Biochemist: The target is an AsnC family transcriptional regulator from Paracoccaceae.

Target sequence: MNCVFVQFRCTPGKTYEVATAIYDREIVSELFSTSGDWDLIAKIYIPSDADVGHYLSEKLFDIPDIVRTLTTMTFKAF

Starting nanobody sequence: EVQLVESGGGLVQAGGSLRLSCAASGFSLSTSYVYWYRQAPGKEREWVAAISVGGTTYYADSVKGRFTISRDNSKNTVYLQMNSLKPEDTAVYYCNVEALGPGGESDHYWGQGTQVTVSS

Computed backbone of the complex, before any changes:
């Protein structure tokens, strides 16, 4: 399992609906609302042999009202 | 202005074929992940096929061997060739694009959908 962080920008007024849908997919370790230009951040563990972009799109990005994402890969936990 | 336009849907007999198109304007599909989804009445939207920036293709198990996704960068268009169609393939088909930006973020776009109806 590899750890990635995904930040989401949602359609205005839809953040709680998007967060609920993300949580219900049962693939996020942690999910937070955030200040600034992003609305949500998720910590997600992805199978080591999976294409990260495809995995996230198949599992999460069909959710309506996700407008922009940023996926941050990680290499080592300290 | 960014636009995605799906076309090519219609009514077809079981066992028949259709080719769907997703044409983009306002950005390049050559640097985008492109997905086809479908949604049948009363069901959740489901992933069908994808093509990565590098040209790697992916298929849901229910369509493997019958559907082929391809990209023509000269026309800024992605195709879904659907062969051996079954009544259970009846759905609205949507093109979804994750366009990679200069900062590493992805913008998400959806087309309007095109109806595919497969009669028995």
């Amino acid at each position: 399992m590899n750890c990635v962080f995904v930040q989401f920008r949602c359609t205005p007024g839809k953040t709680y609906e998007v967060a609920t849908a993300i949580y219900d997919r049962e693939i996020v370790s942690e999910l937070f609302s955030t200040s600034g230009d992003w609305d949500l951040i998720a910590k997600i563990y992805i199978p080591s042999d999976a294409d990260v972009g495809h995995y996230l799109s198949e599992k999460l990005f069909d959710i309506p009202d996700i407008v922009r994402t940023l996926t941050t890969m990680t290499f080592k936990a300290f | 202005e960014v636009q995605l336009v799906e076309s090519g849907g219609g009514l077809v007999q079981a066992g028949g074929s259709l080719r769907l198109s997703c044409a983009a304007s306002g950005f390049s599909l050559s640097t985008s992940y492109v997905y086809w989804y479908r949604q049948a009445p009363g069901k959740e939207r489901e992933w069908v096929a994808a093509i990565s920036v590098g040209g790697t293709t992916y298929y849901a198990d229910s369509v493997k061997g019958r559907f082929t996704i391809s990209r023509d960068n000269s026309k800024n268009t992605v195709y879904l060739q659907m062969n051996s169609l079954k009544p259970e393939d009846t759905a609205v088909y949507y093109c979804n694009v994750e366009a990679l930006g200069p900062g590493g973020e992805s913008d998400h776009y959806w087309g309007q959908g095109t109806q595919v109806t497969v009669s028995s």

Structural biologist: Every structure here is a prediction, and every binding outcome is computed from those structures rather than measured.

Biochemist: Numbering each chain sequentially, the first change is G104T, in the binder's CDR3. What happens?

Structural biologist: Predicted binding is much weaker, so the starting design remains the running best. The glycine only grazes target L70, while threonine rests against target T71 and forms a backbone hydrogen bond with it. Binder E105 also gains contact with target W38. These added contacts don't explain the loss; the loop may need a shape that comes most easily to glycine.

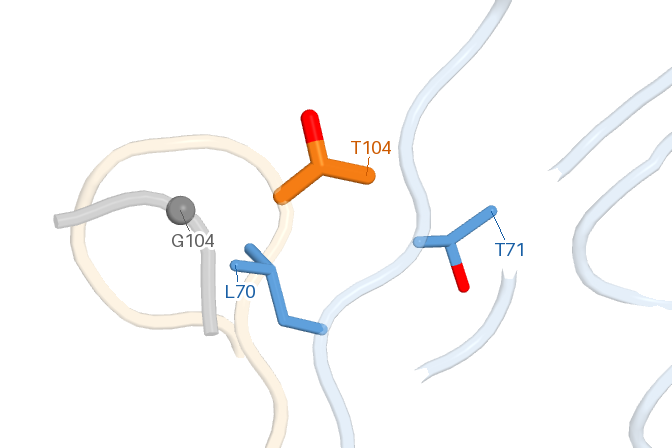
G104T near target L70 and T71, with the old side chain gray, the new one orange and target residues blue. Only one of the repeated predictions is pictured each time, with dashes for its possible hydrogen bonds; the text follows the consensus of the predictions, so the two can differ.

Biochemist: What about S106Q, two residues along?

Structural biologist: Predicted affinity is about the same, and serine stays. Either residue pairs its backbone with that of target T69, a strand residue, so this hydrogen bond needs no atom of the side chain. Binder E105 loses its contact with target L70, at no evident cost.

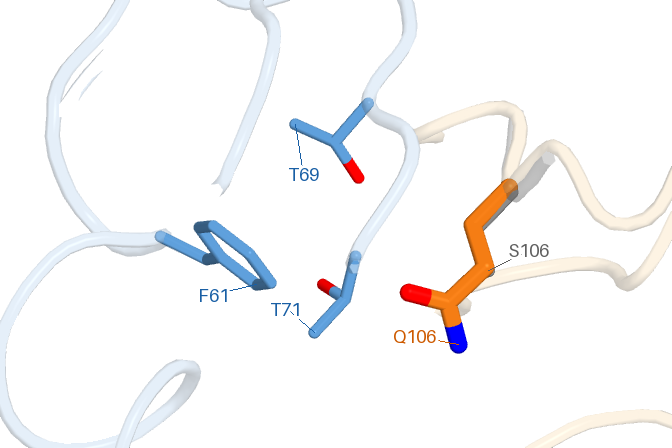
S106Q with target F61, T69 and T71.

Biochemist: Back at binder position 104, how does G104S fare?

Structural biologist: It is predicted to bind far worse and is dropped. Glycine sits just within reach of target L70, but the serine variant cannot be placed reliably on the target, so there are no new contacts to compare. Even a small side chain seems unwelcome here.

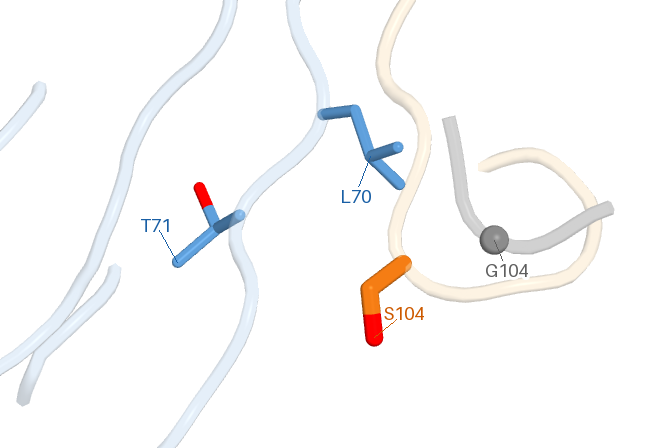
G104S beside target L70 and T71.

Biochemist: And E98Q, near the start of CDR3?

Structural biologist: Predicted affinity rises, making this the running best. Like glutamate, glutamine hydrogen-bonds to target S57 and lies against target F61. Elsewhere, binder Y35 gains packing and a hydrogen bond with target H54, and binder E105 forms a salt bridge with target R68. Binder W47 and Y58 lose their respective links to target H54 and D51. The amide keeps the shape and sheds the negative charge, which may suit a target surface bearing E58 and D62.

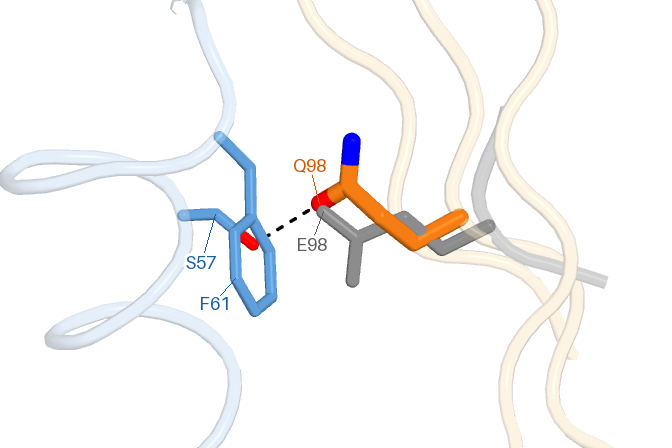
E98Q with target S57 and F61.

Biochemist: With Q98 in the binder, what does E105I do in CDR3?

Structural biologist: It is expected to hurt badly, so it is set aside. Isoleucine keeps the contact with target L70 but cannot form the salt bridge to target R68, and binder Y35 loses its hydrogen bond to target S57. Those polar losses may account for the result in this particular background.

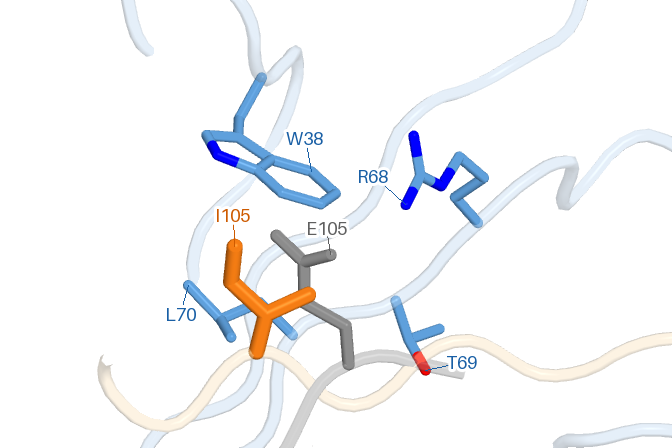
E105I among target W38, R68, T69 and L70.

Biochemist: How does S52F, in CDR2, turn out?

Structural biologist: The variant is predicted to bind worse, and serine is retained. Serine has only a glancing contact with target D51. Phenylalanine leans on target H54, while binder Y33 loses its hydrogen bond to target D51. The bulky ring may disturb its neighbours more than its own contact is worth.

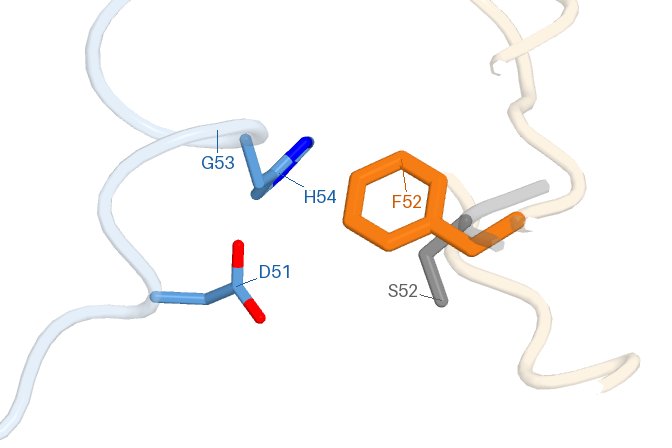
S52F near target D51, G53 and H54.

Biochemist: L100K puts a positive charge in CDR3. What is the effect?

Structural biologist: Predicted binding is essentially unchanged, so the running best keeps leucine. Neither side chain touches the target consistently. Binder Y37 and W47 gain contacts along the target helix while binder Y33 and Y35 lose some, which looks like an even trade.

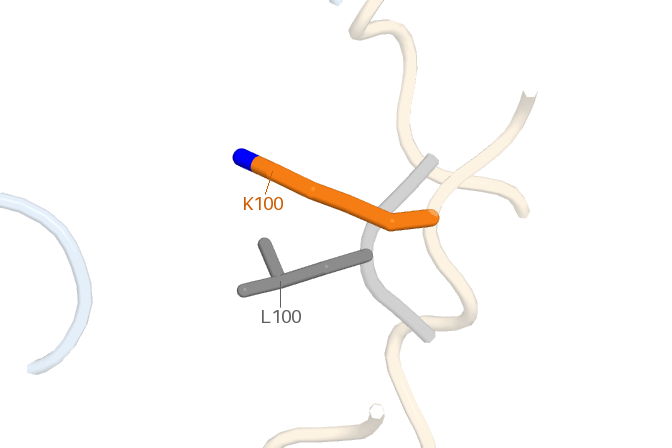
L100K, with no target residue close enough to be drawn.

Biochemist: What comes of Y35T, in CDR1?

Structural biologist: Predicted affinity hardly moves, and the change is not adopted at this step. Tyrosine packs and hydrogen-bonds with target H54 and S57, whereas threonine scarcely reaches S57. Binder Y33 and Q98 lose hydrogen bonds and binder E105 loses its salt bridge, but binder Y37, W47 and Y58 pick up contacts with target S57, H54 and D51, respectively. Neighbours can apparently make up for a well-connected residue.

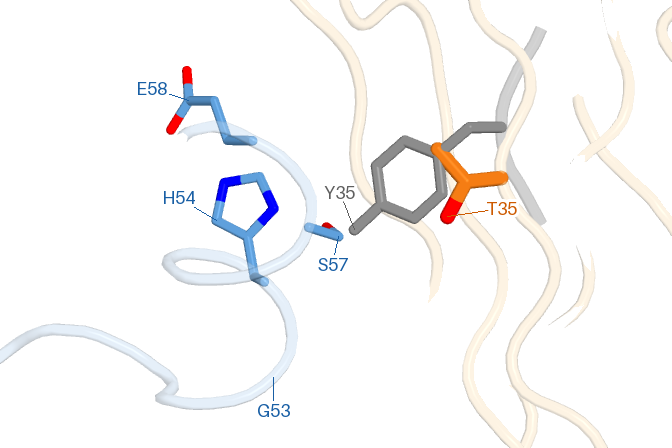
Y35T with target G53, H54, S57 and E58.

Biochemist: What about Y35T/A99D/E105I, spanning CDR1 and CDR3?

Structural biologist: Together they are predicted to stabilize the complex, and all three enter the running best. Binder T35 gives up the tyrosine's contacts, and position 99 has no lasting target contact as either alanine or aspartate. Binder I105 lies against target R68 and L70, replacing a salt bridge with nonpolar packing. Binder Y33 loses its bond to target D51 but meets target S57, binder Y37 bonds to that serine's backbone, and binder W47 meets target H54.

Alone, Y35T is neutral and E105I is expected to hurt badly, so context evidently matters. A99D is never tried by itself, and no single change can take the credit.

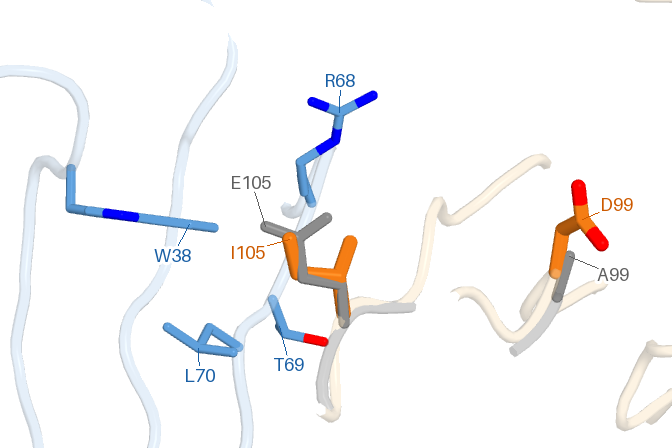
E105I and A99D with target W38, R68, T69 and L70.

Biochemist: On that background, what does G104D do?

Structural biologist: Predicted affinity falls, and glycine stays. In the running best, binder G104 makes a backbone hydrogen bond with target T71. Aspartate loses it and only skims target T69, L70 and T71, although binder I105 gains contact with target W38. As with threonine and serine, the likeliest reading is that the loop relies on glycine's small size or backbone freedom.

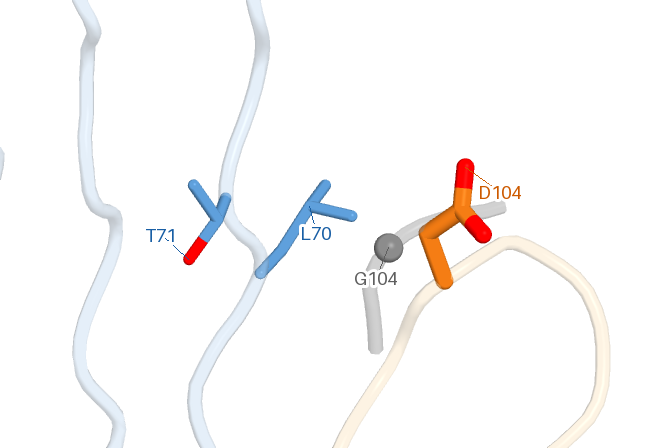
G104D beside target L70 and T71.

Biochemist: Y33W/Y58V/S106T makes a change in each CDR. How does it fare?

Structural biologist: Predicted binding is far weaker, and none is kept. Binder Y33 lies against target H54 and S57 and hydrogen-bonds to H54; tryptophan contacts target D51 and H54 without that bond. Valine at 58 hardly reaches target H54, and binder W47 loses it too. Binder T106 preserves the backbone bond to target T69, and binder I105 gains target W38. Thinner packing around the helix could be responsible, but the three changes cannot be separated.

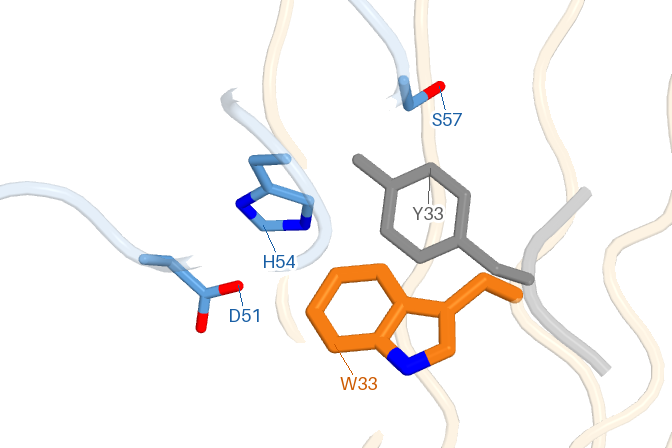
Y33W with target D51, H54 and S57.

Biochemist: And S106L, in CDR3?

Structural biologist: It is predicted to destabilize the complex greatly, so serine remains. Serine's backbone pairs with target T69, while the leucine variant has no dependable binding geometry, leaving the cause uncertain. Since glutamine is tolerated in the starting design, leucine's branching or hydrophobicity seems a likelier problem than size alone.

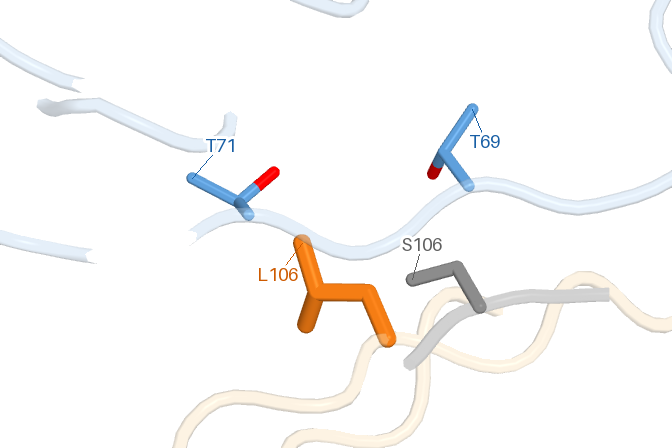
S106L near target T69 and T71.

Biochemist: What happens next door, with D107Y?

Structural biologist: It is predicted to bind about as well, and the running best stands. Aspartate's salt bridge to target R68 gives way to tyrosine packing against the same arginine, a common partner for aromatic rings. Binder G104 loses its backbone bond to target T71, and binder I105 exchanges target L70 for W38. The new packing may offset what is lost.

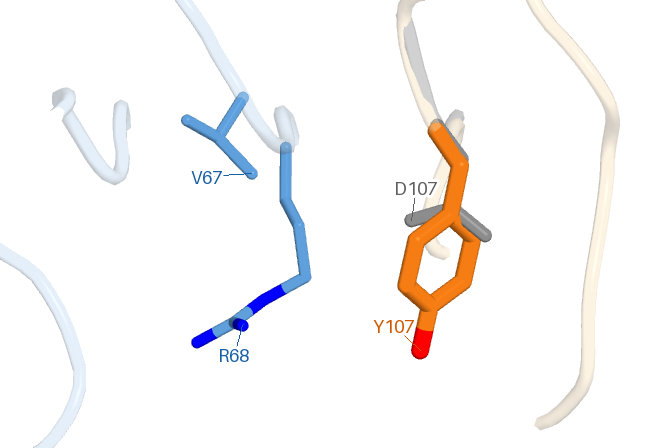
D107Y with target V67 and R68.

Biochemist: How about Y33D/L100K/H108F, across CDR1 and CDR3?

Structural biologist: The set is expected neither to help nor to hurt, and is not carried forward. Binder D33 lets go of target H54 and S57, and position 100 still has no regular partner. Phenylalanine at 108 keeps histidine's packing with target F61, I66, V67 and T69 and the backbone bond to V67, but loses the contact with target R68 and the hydrogen bond to T69. Binder T35 bonds to target S57, and binder I105 reaches target W38. A level result could conceal opposing effects.

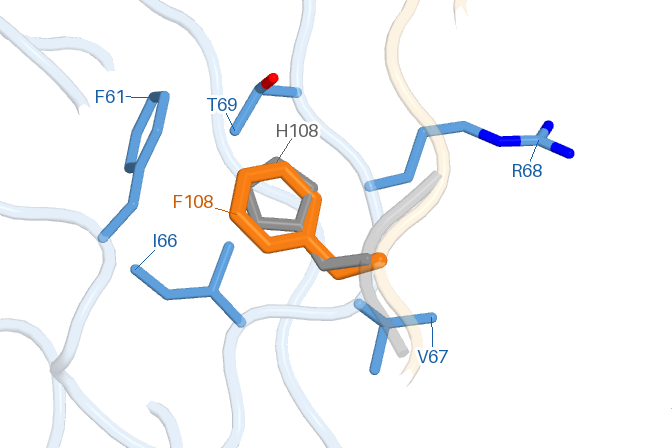
H108F among target F61, I66, V67, R68 and T69.

Biochemist: What does G103P do in CDR3?

Structural biologist: Predicted affinity stays roughly level, so glycine is retained. Glycine brushes target L70 and T71, and proline brushes only L70. Proline restricts the backbone, so binder position 103 seems to need less freedom than 104.

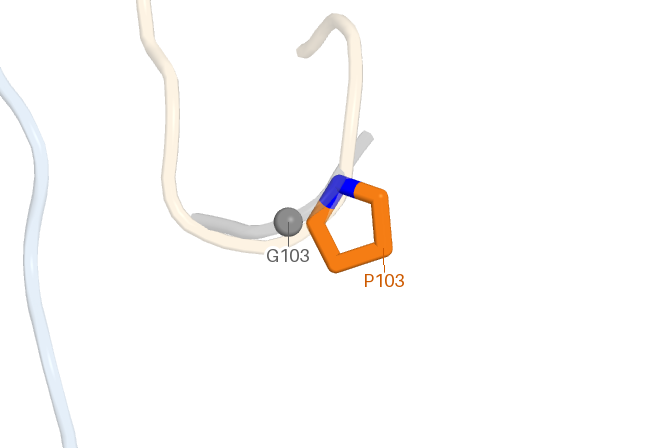
G103P, with no target residue near enough to show.

Biochemist: And H108N, further along that loop?

Structural biologist: Predicted affinity falls steeply, and histidine stays. Asparagine keeps the backbone bond and packing with target V67 and adds a hydrogen bond to the backbone of target I66. However, it gives up packing with target F61, I66, R68 and T69, along with the hydrogen bond to T69. Phenylalanine preserves most of that packing, which suggests that this site favors a flat ring broad enough to cover it.

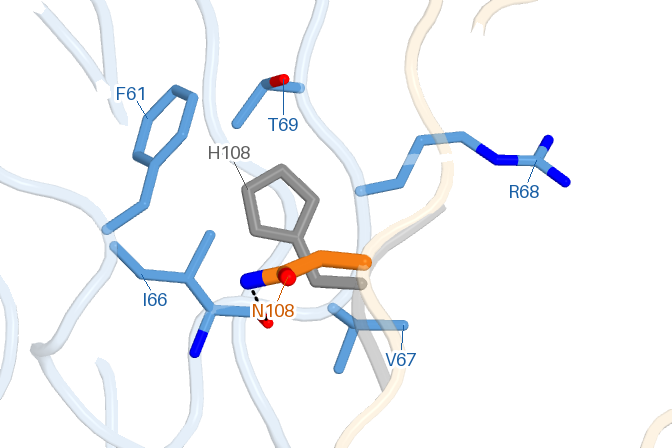
H108N among target F61, I66, V67, R68 and T69.

Biochemist: What does Y33D do by itself, in CDR1?

Structural biologist: Predicted binding is stronger, and Y33D joins the running best. Tyrosine's hydrogen bond to target H54 and its packing with target H54 and S57 disappear, and aspartate makes no consistent contact in their place, so the contacts don't explain the gain. The result also hints that L100K and H108F together cancel this benefit in the earlier combination.

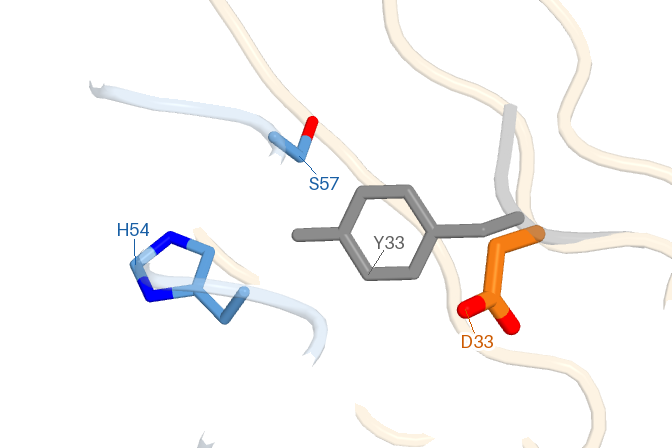
Y33D near target H54 and S57.

Biochemist: What is the outcome of D107Q, in CDR3?

Structural biologist: It is predicted to bind much worse and is discarded. Aspartate forms the salt bridge with target R68, which neutral glutamine cannot do, but the variant's placement is too uncertain to read its contacts. Perhaps glutamine offers neither the charge of aspartate nor the broad packing face of tyrosine.

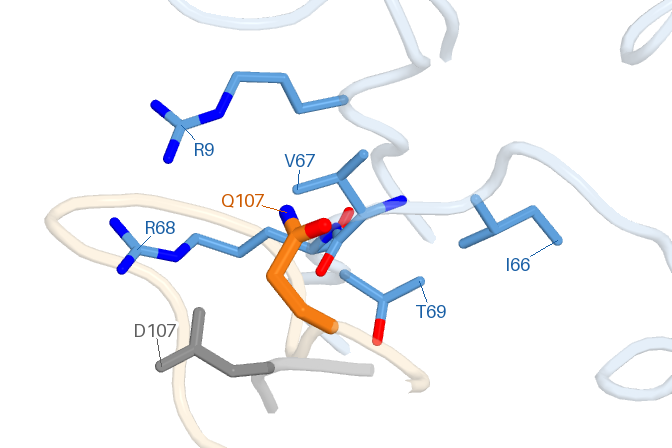
D107Q laid onto the earlier design's pose, with target R9, I66, V67, R68 and T69.

Biochemist: How does I105W fare in the same loop?

Structural biologist: It is expected to hurt, so isoleucine stays. Both side chains rest against target R68 and L70, so the contacts give no clear reason. The larger ring finds no extra partner and may be harder to accommodate.

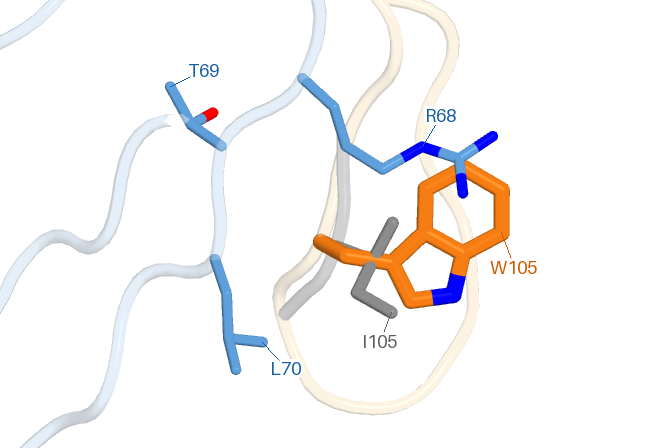
I105W with target R68, T69 and L70.

Biochemist: Which design is best overall?

Structural biologist: The one carrying Y33D/Y35T/E98Q/A99D/E105I. It is predicted to bind far better than the starting nanobody, and its interface is modelled with confidence.

Final sequence: EVQLVESGGGLVQAGGSLRLSCAASGFSLSTSDVTWYRQAPGKEREWVAAISVGGTTYYADSVKGRFTISRDNSKNTVYLQMNSLKPEDTAVYYCNVQDLGPGGISDHYWGQGTQVTVSS

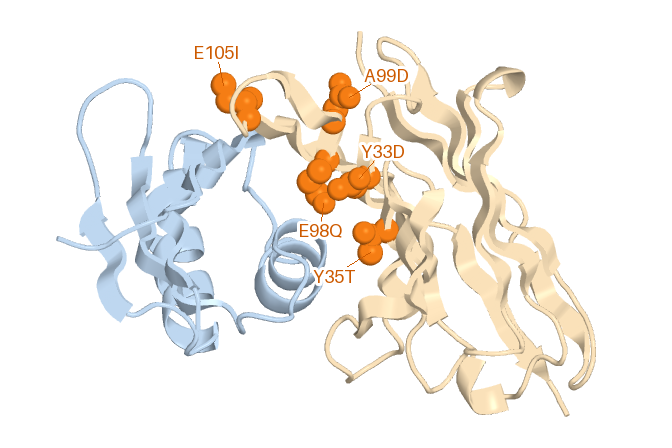
The whole final complex, with the target pale blue, the binder pale orange and side chains that differ from the start as orange spheres.

Biochemist: So what does this target want from a binder?

Structural biologist: The predictions favor a CDR3 that runs alongside the target strand, with binder G104, S106 and H108 making backbone hydrogen bonds to target T71, T69 and V67. Along that stretch of the binder, they favor glycine at 104, a polar residue such as serine at 106, and a ring at 108 to cover the patch around target F61 and I66. Target R68 is suited by aspartate at binder 107, with tyrosine about as good. Isoleucine at binder 105 fits against target R68 and L70, but is favored only in the company of Y35T and A99D.

Around the target helix and the adjoining loop, binder aromatics carry much of the interface: W47 and Y58 meet target H54, and Y37 and W110 meet target D62. Binder T35 and Y37 hydrogen-bond to target S57. The predictions prefer neutral glutamine to glutamate at binder 98, beside target F61, and aspartate to tyrosine at binder 33, although it has no steady partner.

In the binder, they argue against replacing G104, against large aromatics at 52 or 105, and against leucine at 106, glutamine at 107 or asparagine at 108. An added contact alone is a poor guide to stronger predicted binding here, so each change is best judged together with its neighbours.